# Tuning a minibinder against a bacterial hydrolase

The starting design is a 69-residue minibinder that lays a short strand alongside a strand of its target and rests two helices on the neighbouring surface. The target is 1,4-dihydroxy-2-naphthoyl-CoA hydrolase from Pseudomonadaceae. All structures and outcomes here are computed, with none measured in an experiment.

Target sequence: MAEREELIDIGLTLASRGELMPDAVFVSRTILFGDCDPAGVVYTPRFSHFAVEAIGVALDRWVGGPGLRAVMSFNILPPVRAMSIELLSPLTWDDEMTIKVGVARLGEHSFTFLVEGVVGEGVLSFTANVTHVCVSPESKEVVPIPAPLRALLS

Starting design: RWRIRSTLDRAPLSDDDEELYEELAAEARRLLMRANEEGSEESAEELRRFMQQFKAFLQRAEERYRRRR

Modelled complex:
């Protein structure tokens, strides 16, 4: 009963007036010994893996299934055009990181994810901006963001 | 089935929220397929409105789980 009422409140019958950006998907990551360099901190290139994989989990979450497959069903490939990463505090093995993923920007042909890794009581470990561009699989040219993809990311 | 992301996983939800999530995710998939097939402004707008509600639910559900001990 209460669950069904909550469904109605959240579900298909409610019109939202609130701002949903930058609503984030949360991704859990335990830092493993194998993620670290000999100094005992995460090996720098690993952060690019954390960012890209977390984006994949967020897409899966929003689609409720294979997120990349859904994106490609719009007849586009979404290659990464640019990535920036800022390393703010060190991570070591057994740290429990929560990664927040949200959509920071929707352009005409490109979209940017903001990725933030947080440890403990809100210590920001890294941030990343990952910009994808929509490319036709057939022509290999840049194309506008398909309307359903824009809706999915909004 | 193969694991694609062996060291990363989505944040868990409560059992009740997982049940609702599955229903909302199925609706998201349905609307997404419909928008892709129809290509209409109306179907894309319907998906957009639903995704706003769905993401708001997800954010609250994830916050509820994280507040547990």
């Amino acid at each position: 009963m209460a669950e069904r009422e909550e469904l109605i409140d959240i579900g298909l019958t409610l019109a939202s007036r609130g701002e949903l950006m930058p609503d984030a998907v949360f991704v859990s990551r335990t830092i493993l010994f194998g993620d670290c360099d000999p100094a005992g901190v995460v090996y720098t290139p690993r952060f690019s893996h954390f960012a890209v994989e977390a984006i994949g989990v967020a897409l899966d979450r929003w689609v409720g299934g294979p997120g990349l497959r859904a994106v490609m069903s719009f007849n586009i490939l979404p290659p990464v055009r640019a990535m920036s990463i800022e390393l703010l505090s060190p991570l070591t093995w057994d740290d429990e990181m929560t990664i927040k993923v949200g959509v920071a920007r929707l352009g005409e042909h490109s979209f940017t994810f903001l990725v933030e890794g947080v440890v403990g009581e809100g210590v920001l470990s890294f941030t990343a901006n990952v910009t994808h561009v929509c490319v036709s699989p057939e022509s290999k040219e840049v194309v506008p963001i398909p309307a359903p993809l824009r809706a999915l990311l909004s | 089935r193969w694991r694609i992301r062996s060291t990363l996983d989505r944040a868990p939800l409560s059992d009740d929220d997982e049940e609702l999530y599955e229903e909302l995710a199925a609706e998201a998939r349905r609307l997404l397929m419909r928008a892709n097939e129809e290509g209409s402004e109306e179907s894309a707008e319907e998906l957009r409105r639903f995704m706003q509600q769905f993401k708001a639910f997800l954010q609250r559900a994830e916050e509820r789980y994280r507040r547990r001990r």

Binder D9 and A11 make backbone hydrogen bonds with target S28 and F26. The binder's first helix runs past target R61, G64 and F74, while its second covers target W62 and the end of the target chain. Each variant is built on, and compared with, the current lead, meaning the best design so far.

## 1. T7V

Binder T7, in the loop before the strand, touches target R29 and hydrogen-bonds to it through both side chain and backbone. Would T7V be predicted to mature affinity?

Result: No, predicted affinity erodes sharply, and the binder has no reliable placement. Valine resembles threonine in shape but lacks its hydroxyl, so the side-chain hydrogen bond may matter in this design.

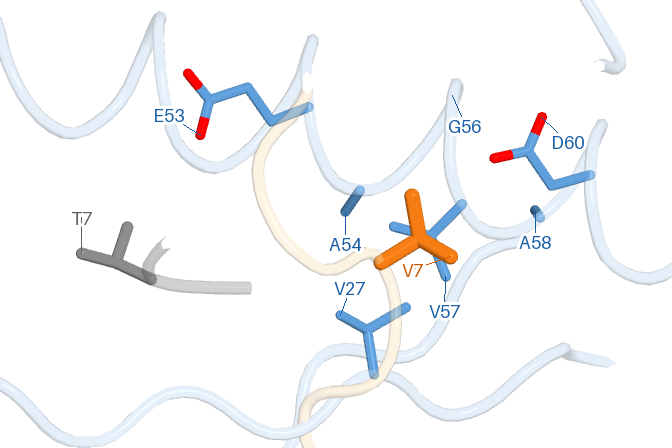
T7V overlaid on the earlier pose, with the old side chain gray, the new one orange, and target residues including V27, E53 and V57 blue. Dashes in these pictures mark polar contacts in a single prediction; the discussion ignores those that don't recur across predictions.

## 2. R64K

Binder R64, on the second helix, has no consistent contact with the target. Would R64K be expected to disrupt binding?

Result: No, modelled binding looks undisturbed. Lysine finds no steady partner either, and it keeps the positive charge, so the target probably sees little difference.

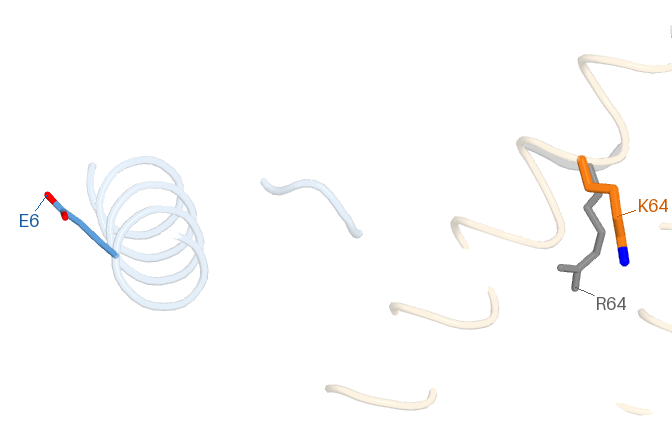
R64K with target E6.

## 3. Q59S

Binder Q59, on the second helix, rests against target D23. Is the Q59S variant a stronger predicted binder than the current lead?

Result: Yes, it is predicted to be stronger, and Q59S is carried forward. Serine still touches D23, while binder L32 loses contact with target L152. A short polar side chain may fit this target loop more easily, though the contacts show no clear cause.

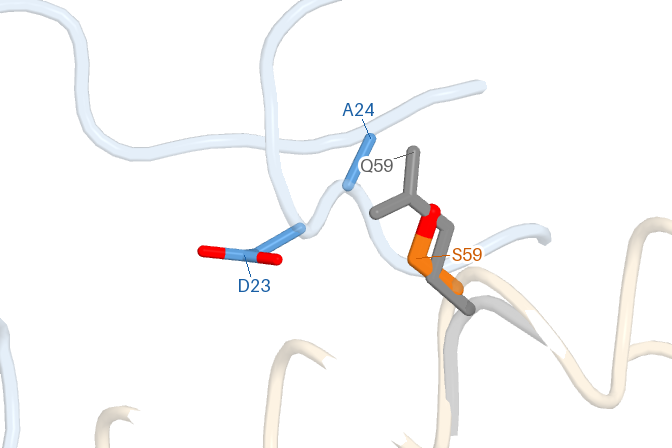
Q59S with target D23 and A24.

## 4. L32A

Binder L32, on the first helix, lies against the hydrophobic target residues V63 and F74. Would L32A be expected to mature affinity?

Result: No, computed affinity stays about flat, and leucine remains. Alanine only grazes target F74 and P148. Binder R29 gains a hydrogen bond to the backbone of target V63 and stops packing against G64. Leucine's full bulk seems dispensable.

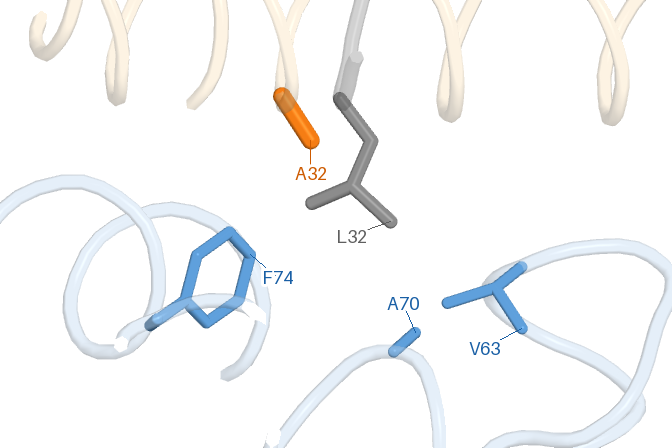
L32A with target V63, A70 and F74.

## 5. K55F

Binder K55, on the second helix, touches target D23 and W62 and hydrogen-bonds to the backbone of target L152, L153 and S154. Would K55F disrupt predicted binding?

Result: Yes, predicted binding is severely disrupted, with no dependable arrangement of the complex. Lysine's amino group likely caps exposed carbonyls at the end of the target's last helix, which a phenyl ring cannot do.

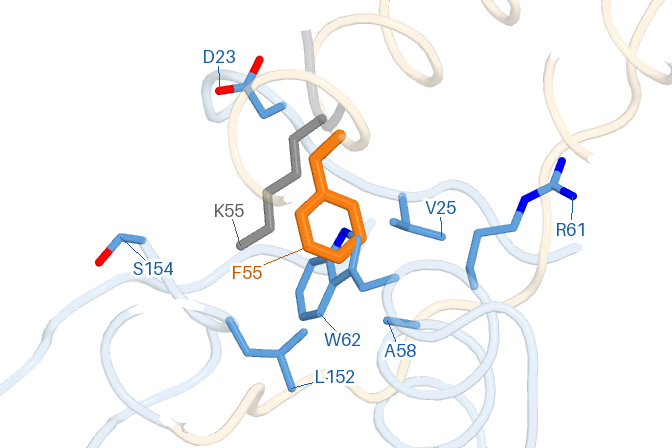
K55F overlaid on the earlier pose, with target D23, W62, L152 and S154.

## 6. A35H

Binder A35, on the first helix, just brushes target P148. Is the A35H variant expected to bind more strongly than the current lead?

Result: No, it is predicted to be far weaker, and its position on the target is uncertain. The imidazole ring may need more room than this spot offers.

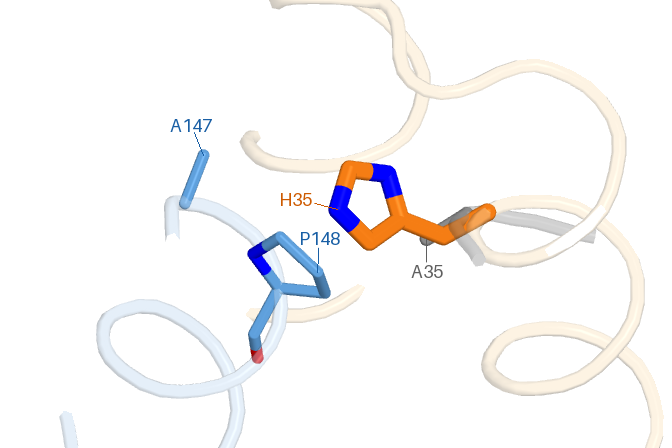
A35H overlaid on the earlier pose, with target A147 and P148.

## 7. L32I

Binder L32 meets target V63 and F74, and isoleucine would move its branch closer to the backbone. Would L32I count as affinity-maturing in the prediction?

Result: No, predicted affinity is essentially level, so the mutation is dropped. Isoleucine keeps both contacts, although binder N36 loses its hydrogen bond to the backbone of target S73. The patch appears to accept several aliphatic shapes.

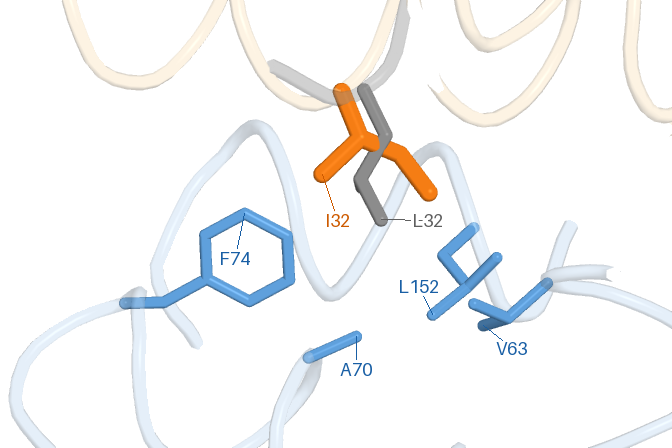
L32I with target V63, A70, F74 and L152.

## 8. A44E

Binder A44, on the second helix, sits against target A147. Would A44E be expected to disrupt binding?

Result: Yes, modelled binding suffers badly, and no trustworthy complex emerges. A close meeting of two alanines probably leaves neither space nor enough water for a charged glutamate.

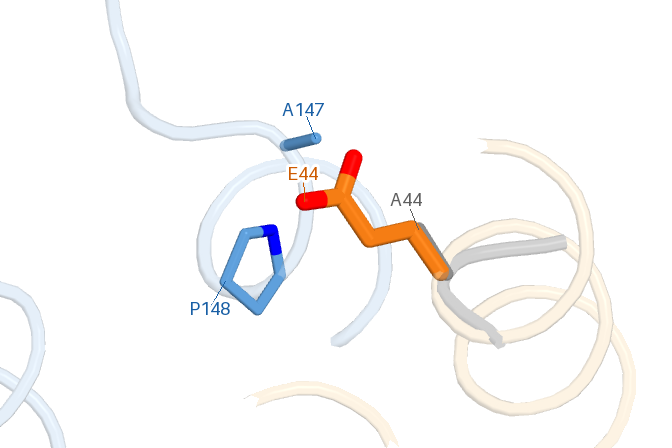
A44E overlaid on the earlier pose, with target A147 and P148.

## 9. L8Y

Binder L8, on the strand, nestles among target V27, R29, E53 and A54. Is the L8Y variant a stronger predicted binder than the current lead?

Result: No, the two are predicted to be about equivalent, and the lead stands. Tyrosine trades target A54 for H49 and F50, and hydrogen-bonds to target R29 and H49. The cost of accommodating a large polar ring may offset these additions.

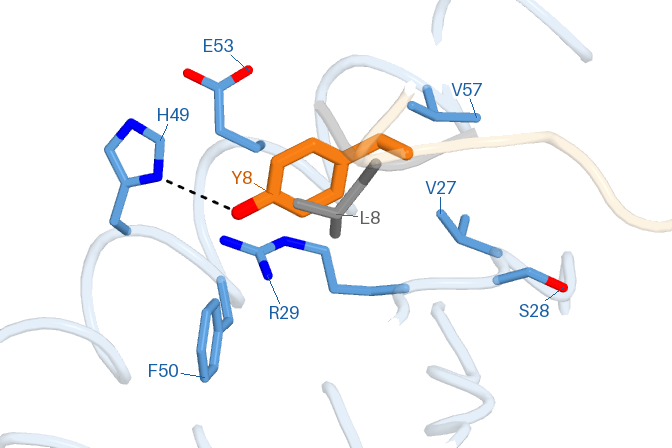
L8Y with target V27, R29, H49, F50 and E53.

## 10. L13P

Binder L13, in the loop between the strand and the first helix, touches target R61. Would L13P be predicted to mature affinity?

Result: No, computed affinity falls steeply, and the binder cannot be placed with confidence. A second proline directly after binder P12 may restrict the loop so that strand and helices cannot dock together.

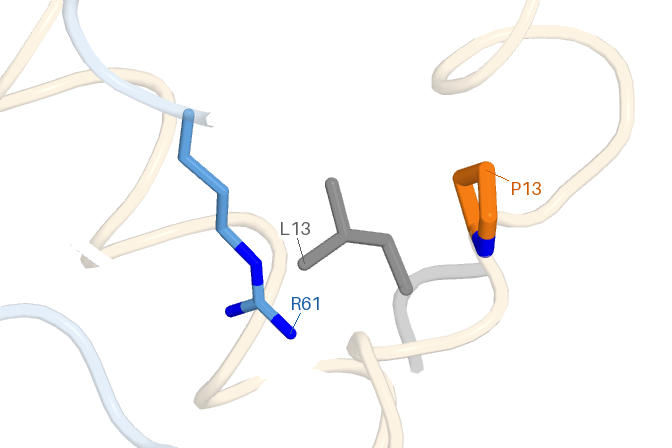
L13P with target R61.

## 11. L8V

Back on the strand, binder L8 contacts target V27, R29, E53 and A54. Would L8V disrupt modelled binding?

Result: No, it enhances predicted binding, and L8V joins Q59S in the lead. Valine makes only light contact with target V27, S28, R29, E53 and V57, but binder T7 gains a backbone hydrogen bond with target T30. Valine favors strand geometry, so the benefit plausibly comes from longer strand pairing.

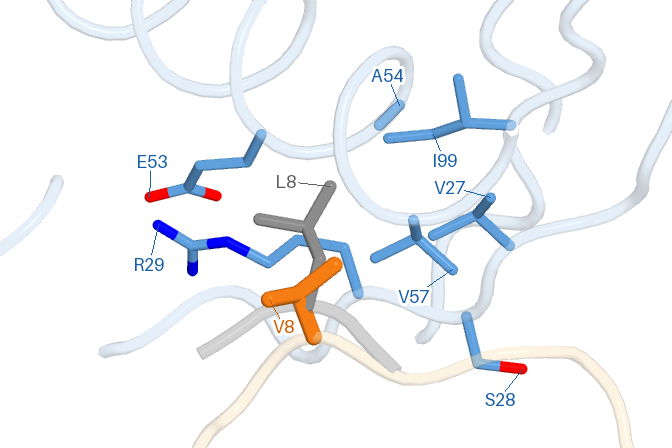
L8V with target V27, S28, R29, E53 and V57.

## 12. L32F

In the current lead, binder L32 touches target V63, F74 and L152. Is the L32F variant expected to be a stronger binder?

Result: No, it is modelled as much weaker. Phenylalanine keeps target F74 and reaches A70, but gives up V63 and L152. Binder R29 also loses target V63, while binder A35 settles against target P148. Since alanine and isoleucine are tolerated in an earlier lead, the likely problem is a bulky ring shifting the helix.

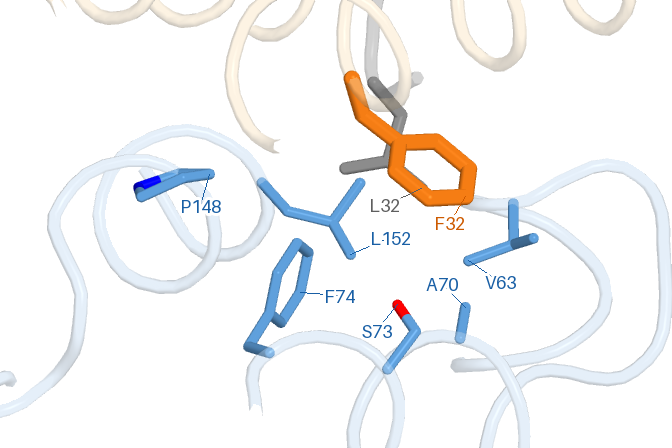
L32F with target V63, A70, F74 and L152.

## 13. M51L

Binder M51, on the second helix, fits against target W62 and L152. Would M51L be expected to mature affinity?

Result: No, predicted affinity erodes heavily, leaving no reliable binding mode. Both residues are hydrophobic, which points to shape: flexible methionine may enter a space that branched leucine cannot.

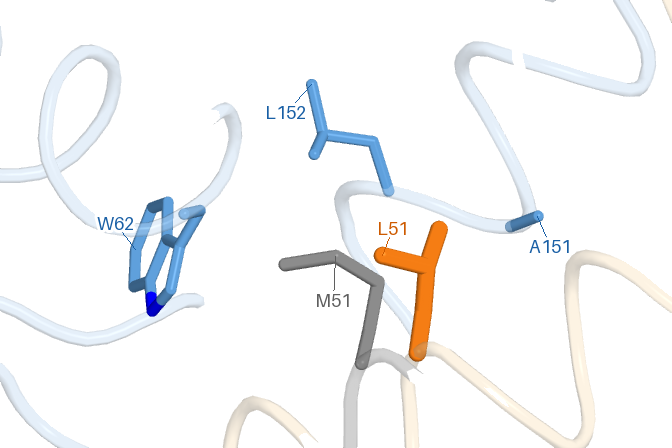
M51L with target W62, A151 and L152.

## 14. R10P

Binder R10, on the strand, lies against target R61, which is also positively charged. Would R10P be predicted to disrupt binding?

Result: No, computed binding improves, and R10P is kept. Proline touches target V57 and R61, binder V8 now packs against V57, and binder L13 loses contact with R61. Relief of charge repulsion is a likely reason, perhaps helped by a stiffer backbone.

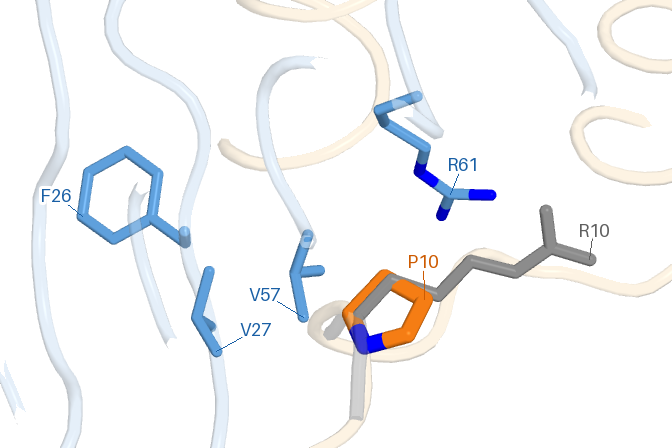
R10P with target F26, V27, V57 and R61.

## 15. E62Q

Binder E62, on the second helix, touches target F26 and hydrogen-bonds to its backbone. Is the E62Q variant a stronger predicted binder than the current lead?

Result: Yes, it is predicted to be stronger and becomes the lead. Glutamine keeps both interactions, binder S59 gains a hydrogen bond to the backbone of target A24, and binder E63 reaches F26. Binder A11 loses its backbone hydrogen bond to target R61. Glutamate's original salt bridge with R61 is already absent before this mutation, so a neutral amide may simply be easier to bury.

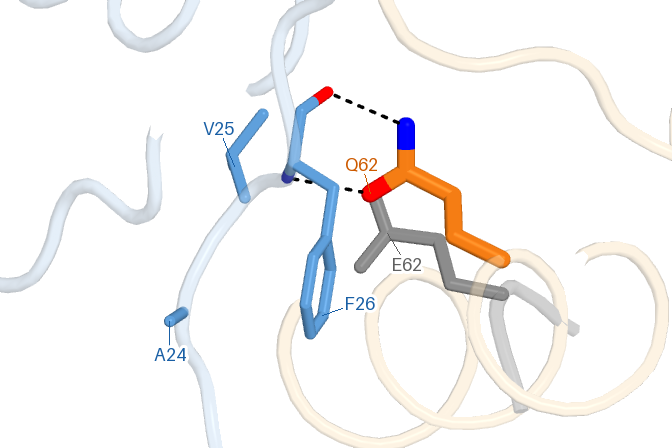
E62Q with target A24, V25 and F26.

## 16. T7V

Binder T7 now pairs its backbone with target T30 and touches target L32. Would T7V mature predicted affinity in this setting?

Result: No, predicted affinity stays roughly flat, and threonine is retained. Valine preserves both contacts and also touches target R29. The contrast with variant 1 suggests that the hydroxyl becomes dispensable once it no longer bonds to the target.

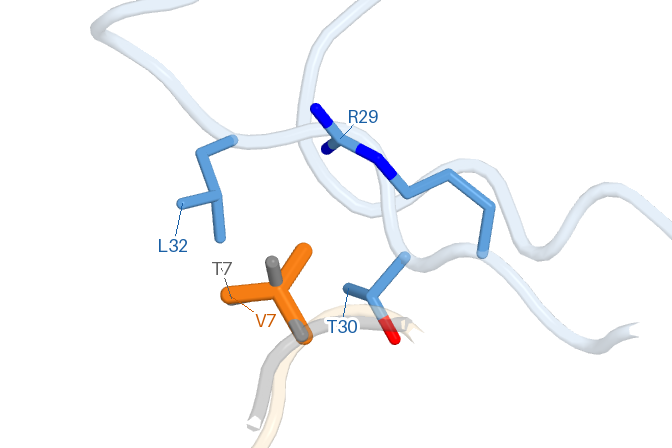
T7V with target R29, T30 and L32.

## 17. A56R

Binder A56, on the second helix, only skims target D23. Would A56R be expected to disrupt binding?

Result: No, modelled binding looks much the same, and the lead is unchanged. Arginine brushes target P22 and D23 without forming a salt bridge, probably remaining mostly in solvent.

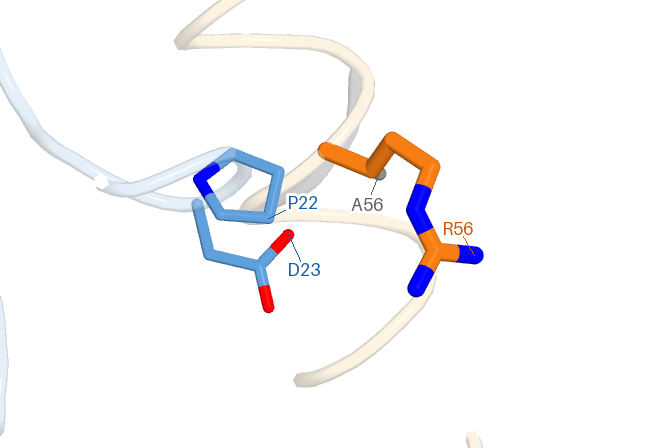
A56R with target P22 and D23.

## 18. P12L

Binder P12, in the loop after the strand, makes glancing contact with target S28. Is the P12L variant predicted to bind more strongly than the current lead?

Result: No, it is predicted to be far weaker, with no well-defined placement. So slight a contact hardly explains the loss. Proline may instead hold the loop in a shape that positions the strand.

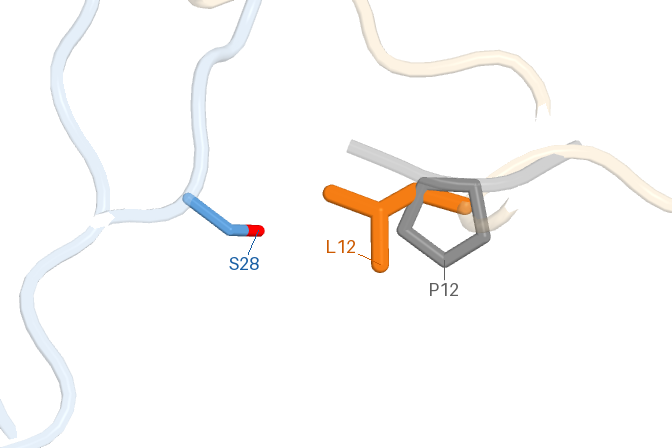
P12L overlaid on the earlier pose, with target S28.

## The final design

The best design is variant 15, carrying L8V, R10P, Q59S and E62Q. Its predicted binding is far better than that of the starting design, and its interface is modelled with confidence.

Final sequence: RWRIRSTVDPAPLSDDDEELYEELAAEARRLLMRANEEGSEESAEELRRFMQQFKAFLSRAQERYRRRR

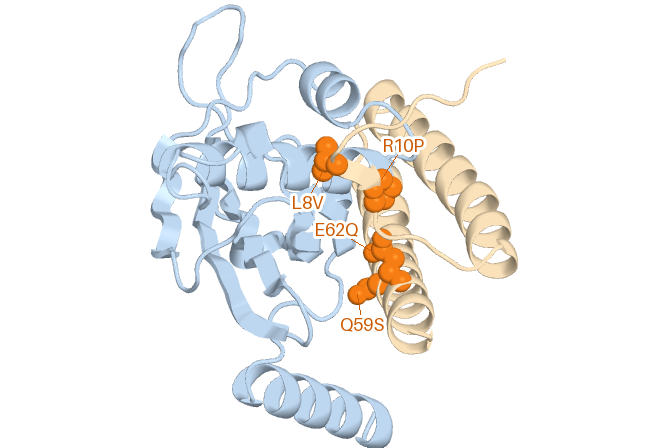
The whole final complex, with the target pale blue, the binder pale orange and the side chains that differ from the start as orange spheres.

## What this target wants from a binder

The predictions favor a binder strand whose backbone at positions 7, 9 and 11 pairs with target T30, S28 and F26. Compact valine suits binder position 8, and uncharged proline suits position 10, beside target R61. The following binder loop fares best with P12 and L13 left in place.

On the binder's second helix, they favor small A44 against target A147, flexible M51 against target W62 and L152, and K55 donating hydrogen bonds to the end of the target chain. Neutral polar groups, serine at 59 and glutamine at 62, suit the target backbone from P22 to F26. On the first helix, position 32 accepts small or medium aliphatic side chains near target F74. Binder Y21, N36, L47 and F54 also line the interface, but their preferences are untested.

The predictions argue against rings at binder positions 32, 35 and 55, glutamate at 44 and leucine at 51. The mutations tried at peripheral positions 56 and 64 offer little, and position 7 shows that tolerance can change as the rest of the design changes.